User: How can an antibody grip a surface that mixes acidic, basic and greasy side chains? The target is NAD kinase from Syntrophomonas wolfei.

Target sequence: MKIILVNNRFKENTEKKAQEIAGQLSALNVEVIIDNGLDEPYAGTVDFIMVLGGDGTMLRAARRYGQRAIPVLGVNMGTVGFLSNIEINELAEYLPLILREEYSLEARMMLEVAVFQQQSLLTRVFCLNELLLRSNSPRMLSFALEISGQKLEPYRGDGLIVSTTTGSTAYSLSAGGPIADPQLDAFIVTPVASHIINKRPLVVSPEREISLHLLEEREAIIGIDGQIKMDFGAENRVLIKRAPHPLLMVNLKAKPFFTSIDRSLQRQ

Starting antibody Fv: VH: QVQLVESGGGVVQPGRSLRLSCTASGFTFSSFNVHWVRQAPGKGLEWVAAITYEGSNTYYAESVKGRFTISRDNSKNILFLQMDSLRLEDTAVYYCAKDRIYYEHIFYGMDVWGQGTLVTFSS VL: DIQMTQSPSSVSASVGDRVTITCRASQGIKGWLNWYQQKPGKAPKLLIYAAKFRQSGVPSRFSGSGSGSDFTLTISSLQPEDFATYYCQQDNNRPLTFGGGTKVEHK

Computed backbone of the complex, before any changes:
């Protein structure tokens, strides 16, 4: 059995904890590859991915490995998040179930994002939460939004978010988008500080293709999961689709999504 | 230099067929939707047909449906208009035009035009 | 099909004049309207796309405005090279449709 252990080297003691867990796994004849974010993603075959850290570390793991259809377990190391399943102090309790593959999987939709410069593909990335288009200056953007062969009215404002249902509790929520059940497959399209009255968030089928381009020269940025940033100008276009494979998240411990939301709304 | 050049116009008899060609240069032809637009002598512009960048979808004005066929050869950078069952009202200069946005299945304006090719009739 | 009605059909003007041309769609087209200039014996040239954005190389004296069904092309100070016929064209819906044209001619 071969496992990738993903950690964040900038968190205090996470490297020591990753080495301790790798040692425990090696004593059980499990081969461990450590991914601390410094090197290229491991390219070989693996059976399981264990993420040590918060939602940010999970987002990086999803971008690196989410298209490979490998079970991914989030292990929380102190920071409360939406994407972890168990706590670090519970790992020893659940490790036998992991090794026997006695767990369930939850599929989480991902985005495929293709960015073009004129006619050339500049990059293609996958993300778990969202793509953000935003202005990189005091000036508003004017941009075209197309959804599967239909042009919407030209947009004007600070930008636009295209998120998954998993991403509905991230930047999309702050911009006024709905909270969505992460078990649904959908795009959530949320305007950011729209200058046009009555622009509302849209929830659209995951079978749609979404296209964005600027209508005039402006300095803009594409953000991916809040962690990757790319310059975006009038010579660029972005195409967004449902990624070919969902992230396969491991469930060892029941985590009721709707109970968590209800508590958050009460604390409002 | 981005350029479109039409050819194949001429004098034909009503009811006959004619095939127009448009050769593209100076841009990646296979990335863009392309159109045929016509203009009868002394008259305004009339959109005739369009084809998507990969060639999978074609669209026609009602006046030419069933008689005209648009097609493209992306390996040779050529747009075609096959005109069958020609009528006197098809008398026009025929322009080919490039849509301005790459890799789209809908249209955003025609930013580059050819100089046109004339189709007329003999009695 | 969306009908595009231009007015006036012609205008006589002098160099330096402000010229305004209107275009009305038979139904709402949001902001998806283009303006073209055509000189005699020449192909059309794109001036304005998406109602108000100038194509590269178009002088700033050309401006477009409007949304919904009513649109305007304005030439703020007419130049000798601006005597031509102007067409509006919608690309909100297929089939694409042009207005009937407005000829701007020397007084």
């Amino acid at each position: 059995m071969k496992i990738i252990l993903v950690n964040n080297r900038f968190k205090e003691n996470t490297e020591k904890k990753a080495q301790e867990i790798a040692g425990q796994l090696s004593a059980l004849n499990v081969e461990v590859i450590i991914d601390n974010g410094l090197d290229e993603p491991y390219a070989g075959t693996v059976d399981f991915i264990m993420v040590l850290g918060g939602d940010g570390t999970m987002l990086r793991a999803a971008r690196r490995y989410g298209q490979r259809a490998i079970p991914v377990l989030g292990v929380n190391m102190g920071t409360v998040g939406f994407l972890s399943n168990i706590e670090i102090n519970e790992l020893a309790e659940y490790l036998p179930l992991i090794l026997r593959e006695e767990y369930s999987l939850e599929a989480r939709m991902m985005l495929e994002v293709a960015v073009f410069q004129q006619q050339s593909l500049l990059t293609r990335v996958f993300c778990l939460n969202e793509l953000l288009l935003r202005s990189n200056s005091p000036r508003m953007l004017s941009f075209a939004l197309e959804i599967s062969g239909q042009k919407l009215e030209p947009y004007r404002g600070d930008g636009l978010i295209v998120s998954t249902t998993t991403g509905s509790t991230a930047y999309s929520l702050s911009a006024g988008g709905p909270i969505a059940d992460p078990q649904l497959d959908a795009f959530i399209v949320t305007p950011v500080a729209s200058h046009i009255i009555n622009k509302r968030p849209l929830v659209v089928s995951p079978e749609r293709e979404i296209s964005l381009h600027l209508l005039e020269e402006r300095e803009a940025i594409i953000g991916i999961d809040g962690q990757i940033k790319m310059d975006f100008g009038a010579e660029n276009r972005v195409l967004i689709k449902r990624a070919p494979h969902p992230l396969l998240m491991v469930n060892l411990k029941a985590k009721p999504f709707f109970t968590s939301i209800d508590r958050s709304l009460q604390r409002q | 230099q981005v350029q479109l050049v039409e050819s194949g116009g001429g004098v034909v008899q009503p009811g006959r067929s004619l095939r127009l060609s448009c050769t593209a240069s100076g841009f990646t032809f296979s990335s863009f939707n392309v159109h045929w637009v016509r203009q009868a002598p002394g008259k305004g512009l009339e959109w005739v047909a369009a084809i998507t960048y990969e060639g999978s979808n074609t669209y026609y004005a009602e006046s030419v449906k069933g008689r005209f066929t648009i097609s493209r050869d992306n390996s040779k950078n050529i747009l075609f208009l096959q005109m069958d069952s020609l009528r006197l009202e098809d008398t026009a200069v025929y322009y080919c035009a490039k849509d301005r946005i790459y890799y789209e299945h809908i249209f955003y304006g025609m930013d580059v035009w050819g100089q046109g090719t004339l189709v007329t009739f003999s009695s | 099909d969306i009908q595009m009605t231009q007015s006036p059909s012609s205008v006589s003007a002098s160099v330096g004049d402000r010229v305004t041309i209107t275009c009305r769609a038979s139904q709402g087209i949001k902001g998806w309207l283009n303006w073209y200039q055509q000189k005699p014996g020449k192909a059309p040239k794109l001036l304005i796309y998406a109602a108000k954005f100038r194509q590269s190389g178009v002088p700033s004296r050309f401006s477009g405005s409007g949304s919904g069904s009513d649109f305007t092309l304005t030439i703020s100070s007419l130049q000798p090279e601006d005597f031509a016929t102007y067409y509006c064209q919608q690309d909100n819906n297929r089939p694409l449709t042009f207005g009937g044209g407005t000829k701007v001619e020397h007084k």

Reply: It has to cover nonpolar patches across strands and loops while finding partners for the charges it buries. All structures and binding effects here are predicted, with no assay behind them. Numbering runs sequentially along each chain.

User: Heavy-chain Glu104 forms a salt bridge with target Arg237 and a hydrogen bond with target Ser211, but lies near target Glu146. What does Glu104Asn do?

Reply: Computed binding stays about level, so the start remains the incumbent. Asparagine hydrogen-bonds to Glu146 and still touches Arg237. Relief from charge repulsion may offset the lost bonds.

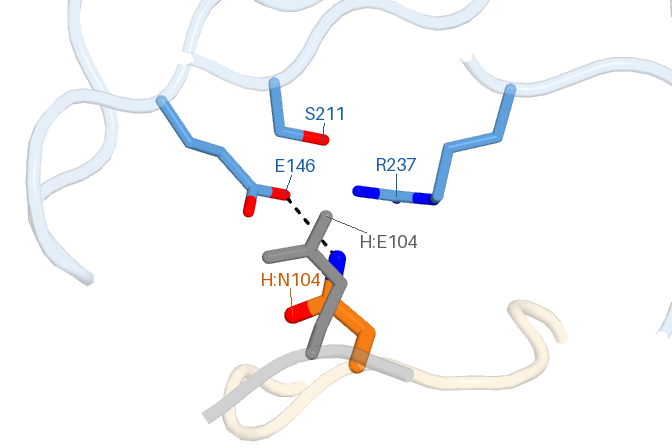
Heavy-chain Glu104Asn, with the old side chain gray, the new one orange, and target Glu146, Ser211 and Arg237 blue. The close-ups each come from a single predicted structure, whose polar contacts are dashed; the text counts only contacts that most of the models share.

User: And heavy-chain Glu104Ser, replacing that same glutamate?

Reply: The modelled interaction gets far stronger, and this design becomes the incumbent. Serine hydrogen-bonds to target Glu146 and gives up the other contacts. Since asparagine also removes the charge and makes that bond, serine's smaller size probably matters too.

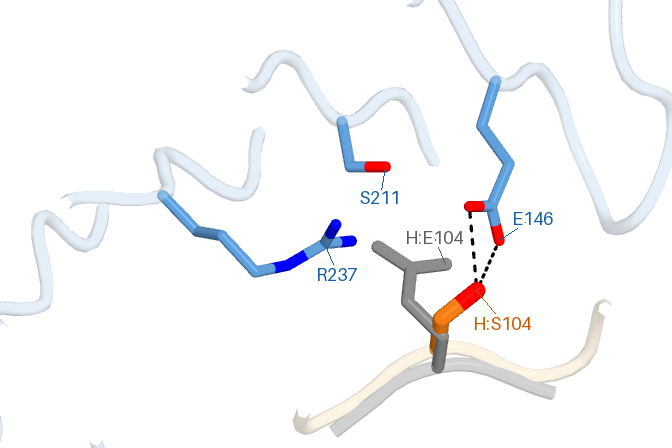
Heavy-chain Glu104Ser beside target Glu146, Ser211 and Arg237.

User: Light-chain Gly31, in CDR-L1, only grazes target Pro154. What about Gly31Ala?

Reply: Predicted binding hardly moves, and glycine stays. The added methyl rests against Pro154, but light-chain Lys30 and Trp32 each lose a target contact, perhaps cancelling the gain.

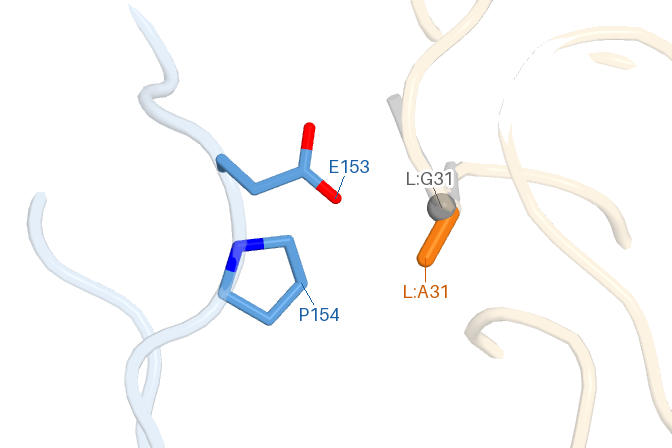
Light-chain Gly31Ala with target Glu153 and Pro154.

User: What does light-chain Gly31Asn do beside that proline?

Reply: It makes a slightly poorer predicted binder and is dropped. Asparagine meets Pro154 with the same neighboring losses, and light-chain Trp32 also leaves target Leu215. The loop may settle less snugly.

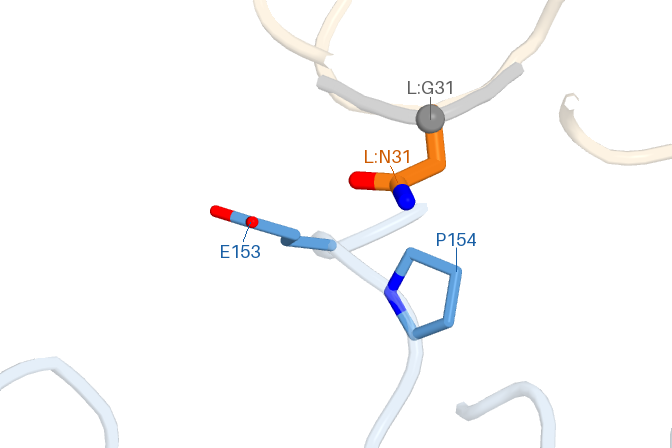
Light-chain Gly31Asn near target Glu153 and Pro154.

User: Light-chain Trp32 lies against target Ala144, Lys151, Pro154 and Leu215, and hydrogen-bonds to the backbone of target Leu152. How does Trp32Gly fare?

Reply: Computed binding goes down sharply, so tryptophan stays. The antibody can no longer be placed reliably. Glycine offers neither the broad ring nor its hydrogen-bond donor, which likely explains the loss.

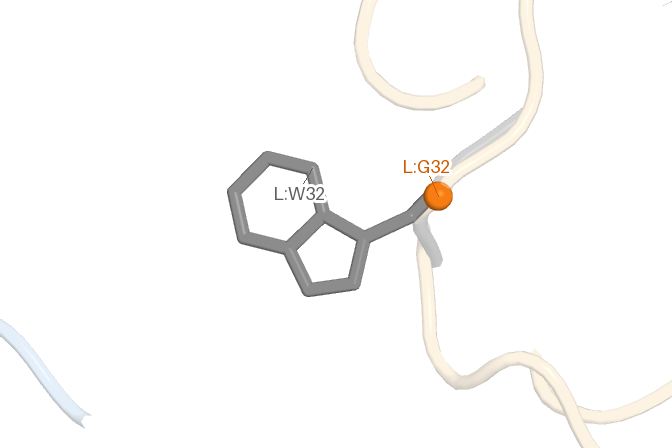
Light-chain Trp32Gly, with the old binder overlaid on the new pose and no target residue close enough to draw.

User: Light-chain Asp91, in CDR-L3, holds target Lys151 through a salt bridge and a hydrogen bond from its own backbone. What follows from Asp91Leu?

Reply: The mutation is predicted to diminish binding greatly, and the incumbent stands. The pose is too uncertain for reading contacts, but leucine would presumably leave the lysine's charge unpaired.

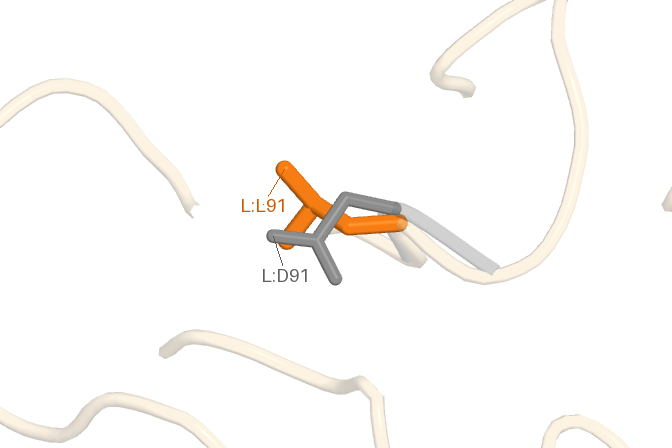
Light-chain Asp91Leu, with the old binder superimposed on the new pose and no target residue in drawing range.

User: And light-chain Asp91Asn, facing the same lysine?

Reply: This is also a far poorer predicted binder, with no dependable pose, so aspartate remains. Asparagine has nearly the same shape, suggesting that the negative charge is what counts.

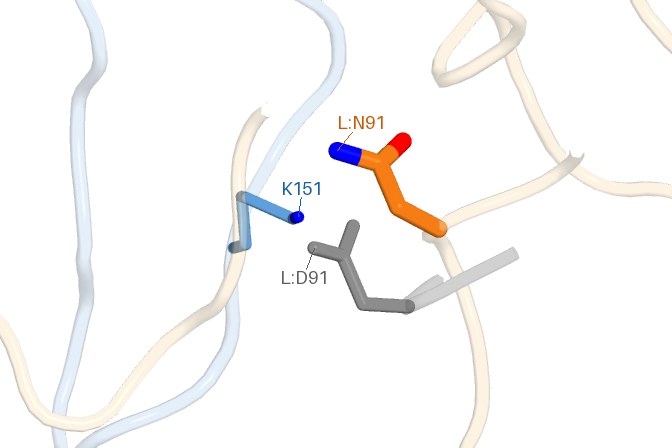
Light-chain Asp91Asn with target Lys151.

User: What about light-chain Gly31Ser, where glycine just brushes target Pro154?

Reply: Computed binding goes up slightly, and the mutation joins heavy-chain Ser104 in the incumbent. Serine touches Pro154 and hydrogen-bonds to target Glu153. Light-chain Lys30 trades its bond to the backbone of target Lys151 for contact with target Leu152. The hydroxyl may help, though so small a gain is hard to assign.

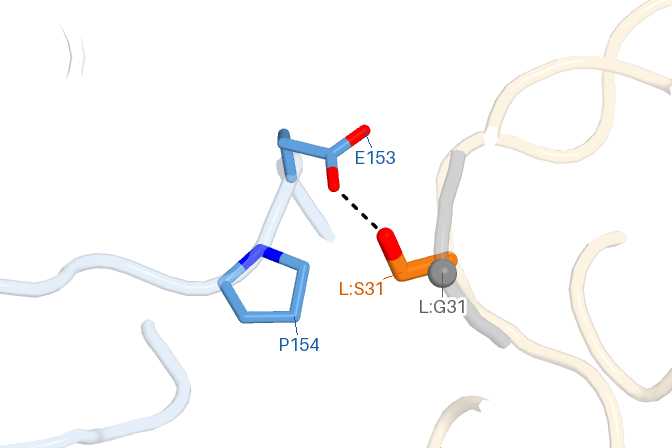
Light-chain Gly31Ser beside target Glu153 and Pro154.

User: Heavy-chain Ile106, in CDR-H3, contacts target Glu146, Gly149 and Lys151. What happens with Ile106Asn?

Reply: The modelled interaction is about as strong as before, leaving the incumbent in place. Asparagine keeps the Lys151 contact and hydrogen-bonds to the Gly149 backbone, but no longer touches Glu146. It looks like an even exchange.

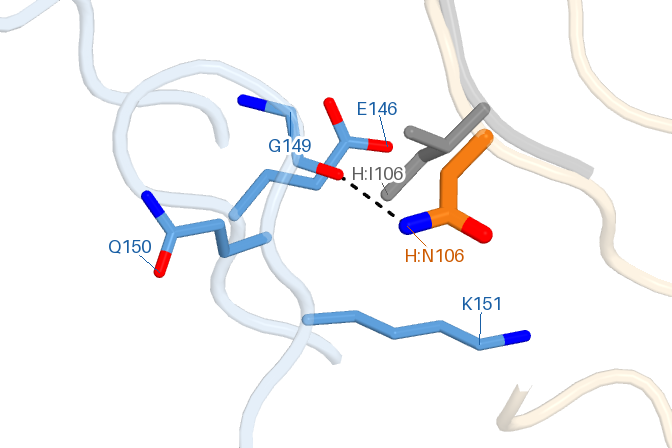
Heavy-chain Ile106Asn among target Glu146, Gly149, Gln150 and Lys151.

User: Light-chain Asp91Trp replaces the salt-bridge partner of target Lys151. How does that design compare?

Reply: The modelled interaction gets much weaker, and the mutation is discarded. No trustworthy pose emerges. Bulk may add trouble, but lost charge is what all three replacements share.

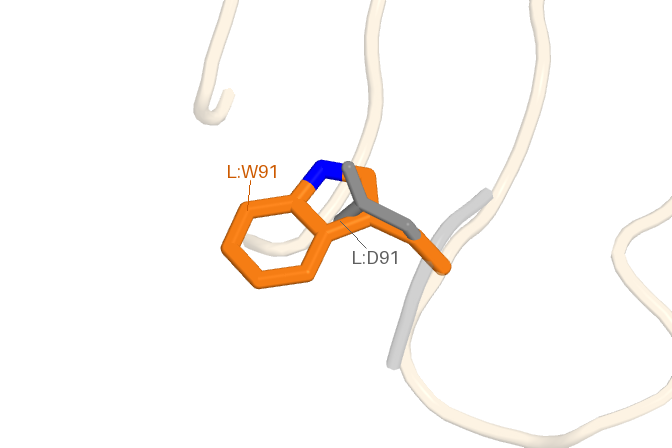
Light-chain Asp91Trp, with the old binder laid over the new pose and no target residue near enough to show.

User: And heavy-chain Ile106Ala, where isoleucine meets target Glu146, Gly149 and Lys151?

Reply: It is predicted to boost binding and enters the incumbent. Alanine keeps those contacts, while new hydrogen bonds appear elsewhere: the heavy-chain His105 backbone to target Glu146, heavy-chain Tyr102 to the target Phe116 backbone, and light-chain Arg94 to the target Gly149 backbone. A smaller side chain may let the loops seat closer.

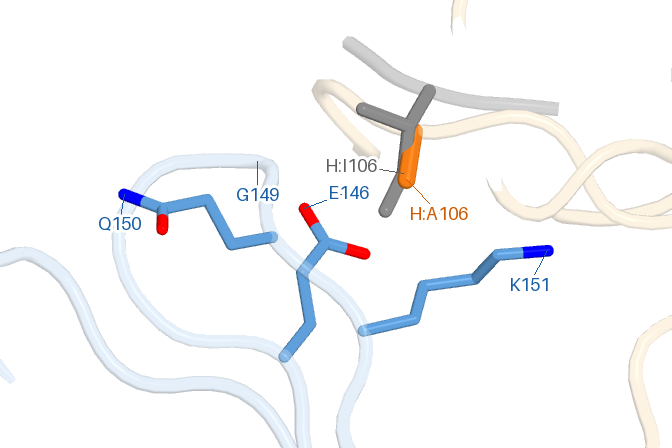
Heavy-chain Ile106Ala with target Glu146, Gly149, Gln150 and Lys151.

User: Heavy-chain Tyr102 nestles among target Phe116, Gln118, Gln119 and Arg237, hydrogen-bonding to the nearby target backbone. What does Tyr102Ser do?

Reply: Computed binding goes down, so tyrosine is retained. Serine keeps a bond to the Gln118 backbone, and its own backbone still bonds to Arg237. The ring's packing and the other hydrogen bonds vanish, apparently outweighing a new bond between heavy-chain His105 and target Glu209.

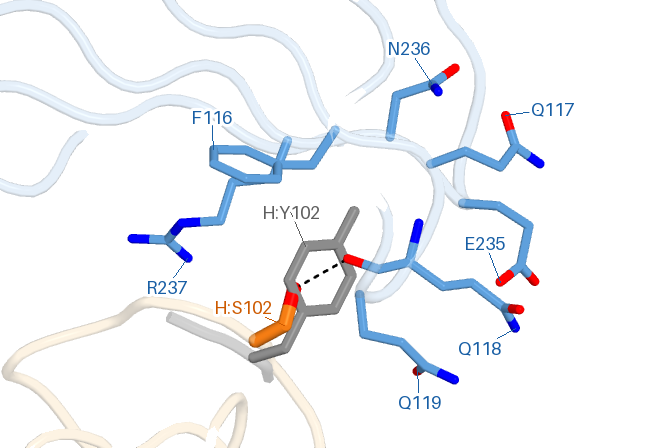
Heavy-chain Tyr102Ser amid target Phe116, Gln118, Gln119, Glu235 and Arg237.

User: Light-chain Ser31 now bonds to target Glu153 through both side chain and backbone, and touches target Pro154. What about Ser31His?

Reply: Predicted binding is essentially unchanged, and serine stays. Histidine leans on both residues and keeps a side-chain bond to Glu153. The extra packing may compensate for the missing backbone bond.

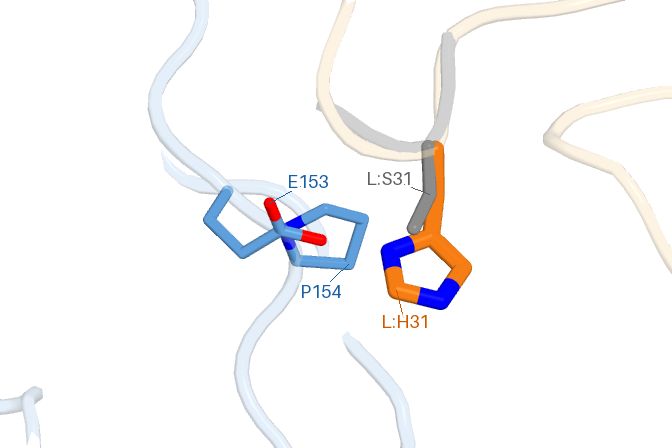
Light-chain Ser31His near target Glu153 and Pro154.

User: And light-chain Ser31Lys, replacing the same serine?

Reply: It is a comparable predicted binder, so the incumbent holds. Lysine touches target Pro154 without bonding to Glu153. Light-chain Lys30 regains its bond to the target backbone, while light-chain Arg94 loses its own. The Glu153 bonds therefore seem dispensable, and contacts alone do not explain this position's small preferences.

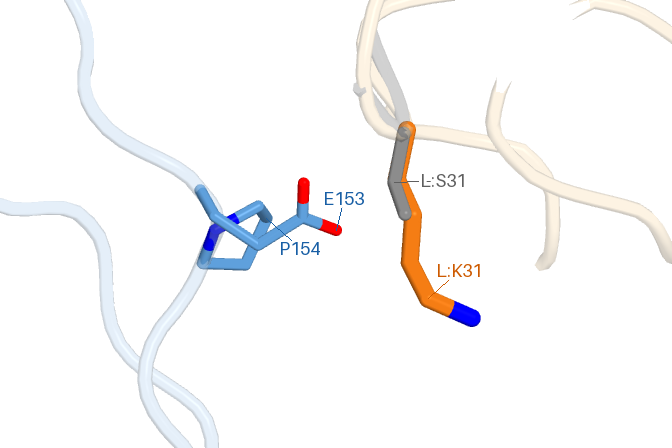
Light-chain Ser31Lys with target Glu153 and Pro154.

User: Which design comes out best overall?

Reply: The one combining heavy-chain Glu104Ser and Ile106Ala with light-chain Gly31Ser. It is a far better predicted binder than the start, with a confidently modelled interface.

Its sequence: VH: QVQLVESGGGVVQPGRSLRLSCTASGFTFSSFNVHWVRQAPGKGLEWVAAITYEGSNTYYAESVKGRFTISRDNSKNILFLQMDSLRLEDTAVYYCAKDRIYYSHAFYGMDVWGQGTLVTFSS VL: DIQMTQSPSSVSASVGDRVTITCRASQGIKSWLNWYQQKPGKAPKLLIYAAKFRQSGVPSRFSGSGSGSDFTLTISSLQPEDFATYYCQQDNNRPLTFGGGTKVEHK

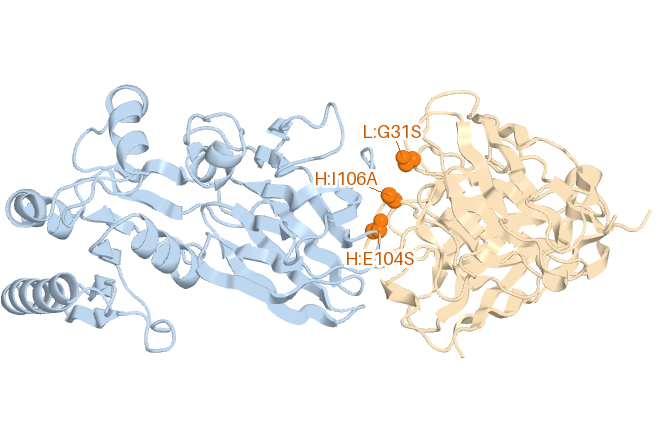
The whole final complex, with the target pale blue, the binder pale orange, and side chains that differ from the start as orange spheres.

User: What does this target want from a binder?

Reply: The predictions favor three anchors: a negative charge at light-chain 91 for target Lys151, tryptophan at light-chain 32 over the patch around target Pro154 and Leu215, and tyrosine at heavy-chain 102 against target Phe116 and Arg237. They also favor small CDR-H3 residues near target Glu146, namely serine at heavy-chain 104 and alanine at 106. Light-chain 31 is tolerant, with serine slightly ahead of glycine and about level with histidine and lysine. They argue against neutralizing the aspartate, stripping away either aromatic anchor, or crowding target Glu146 with another acid.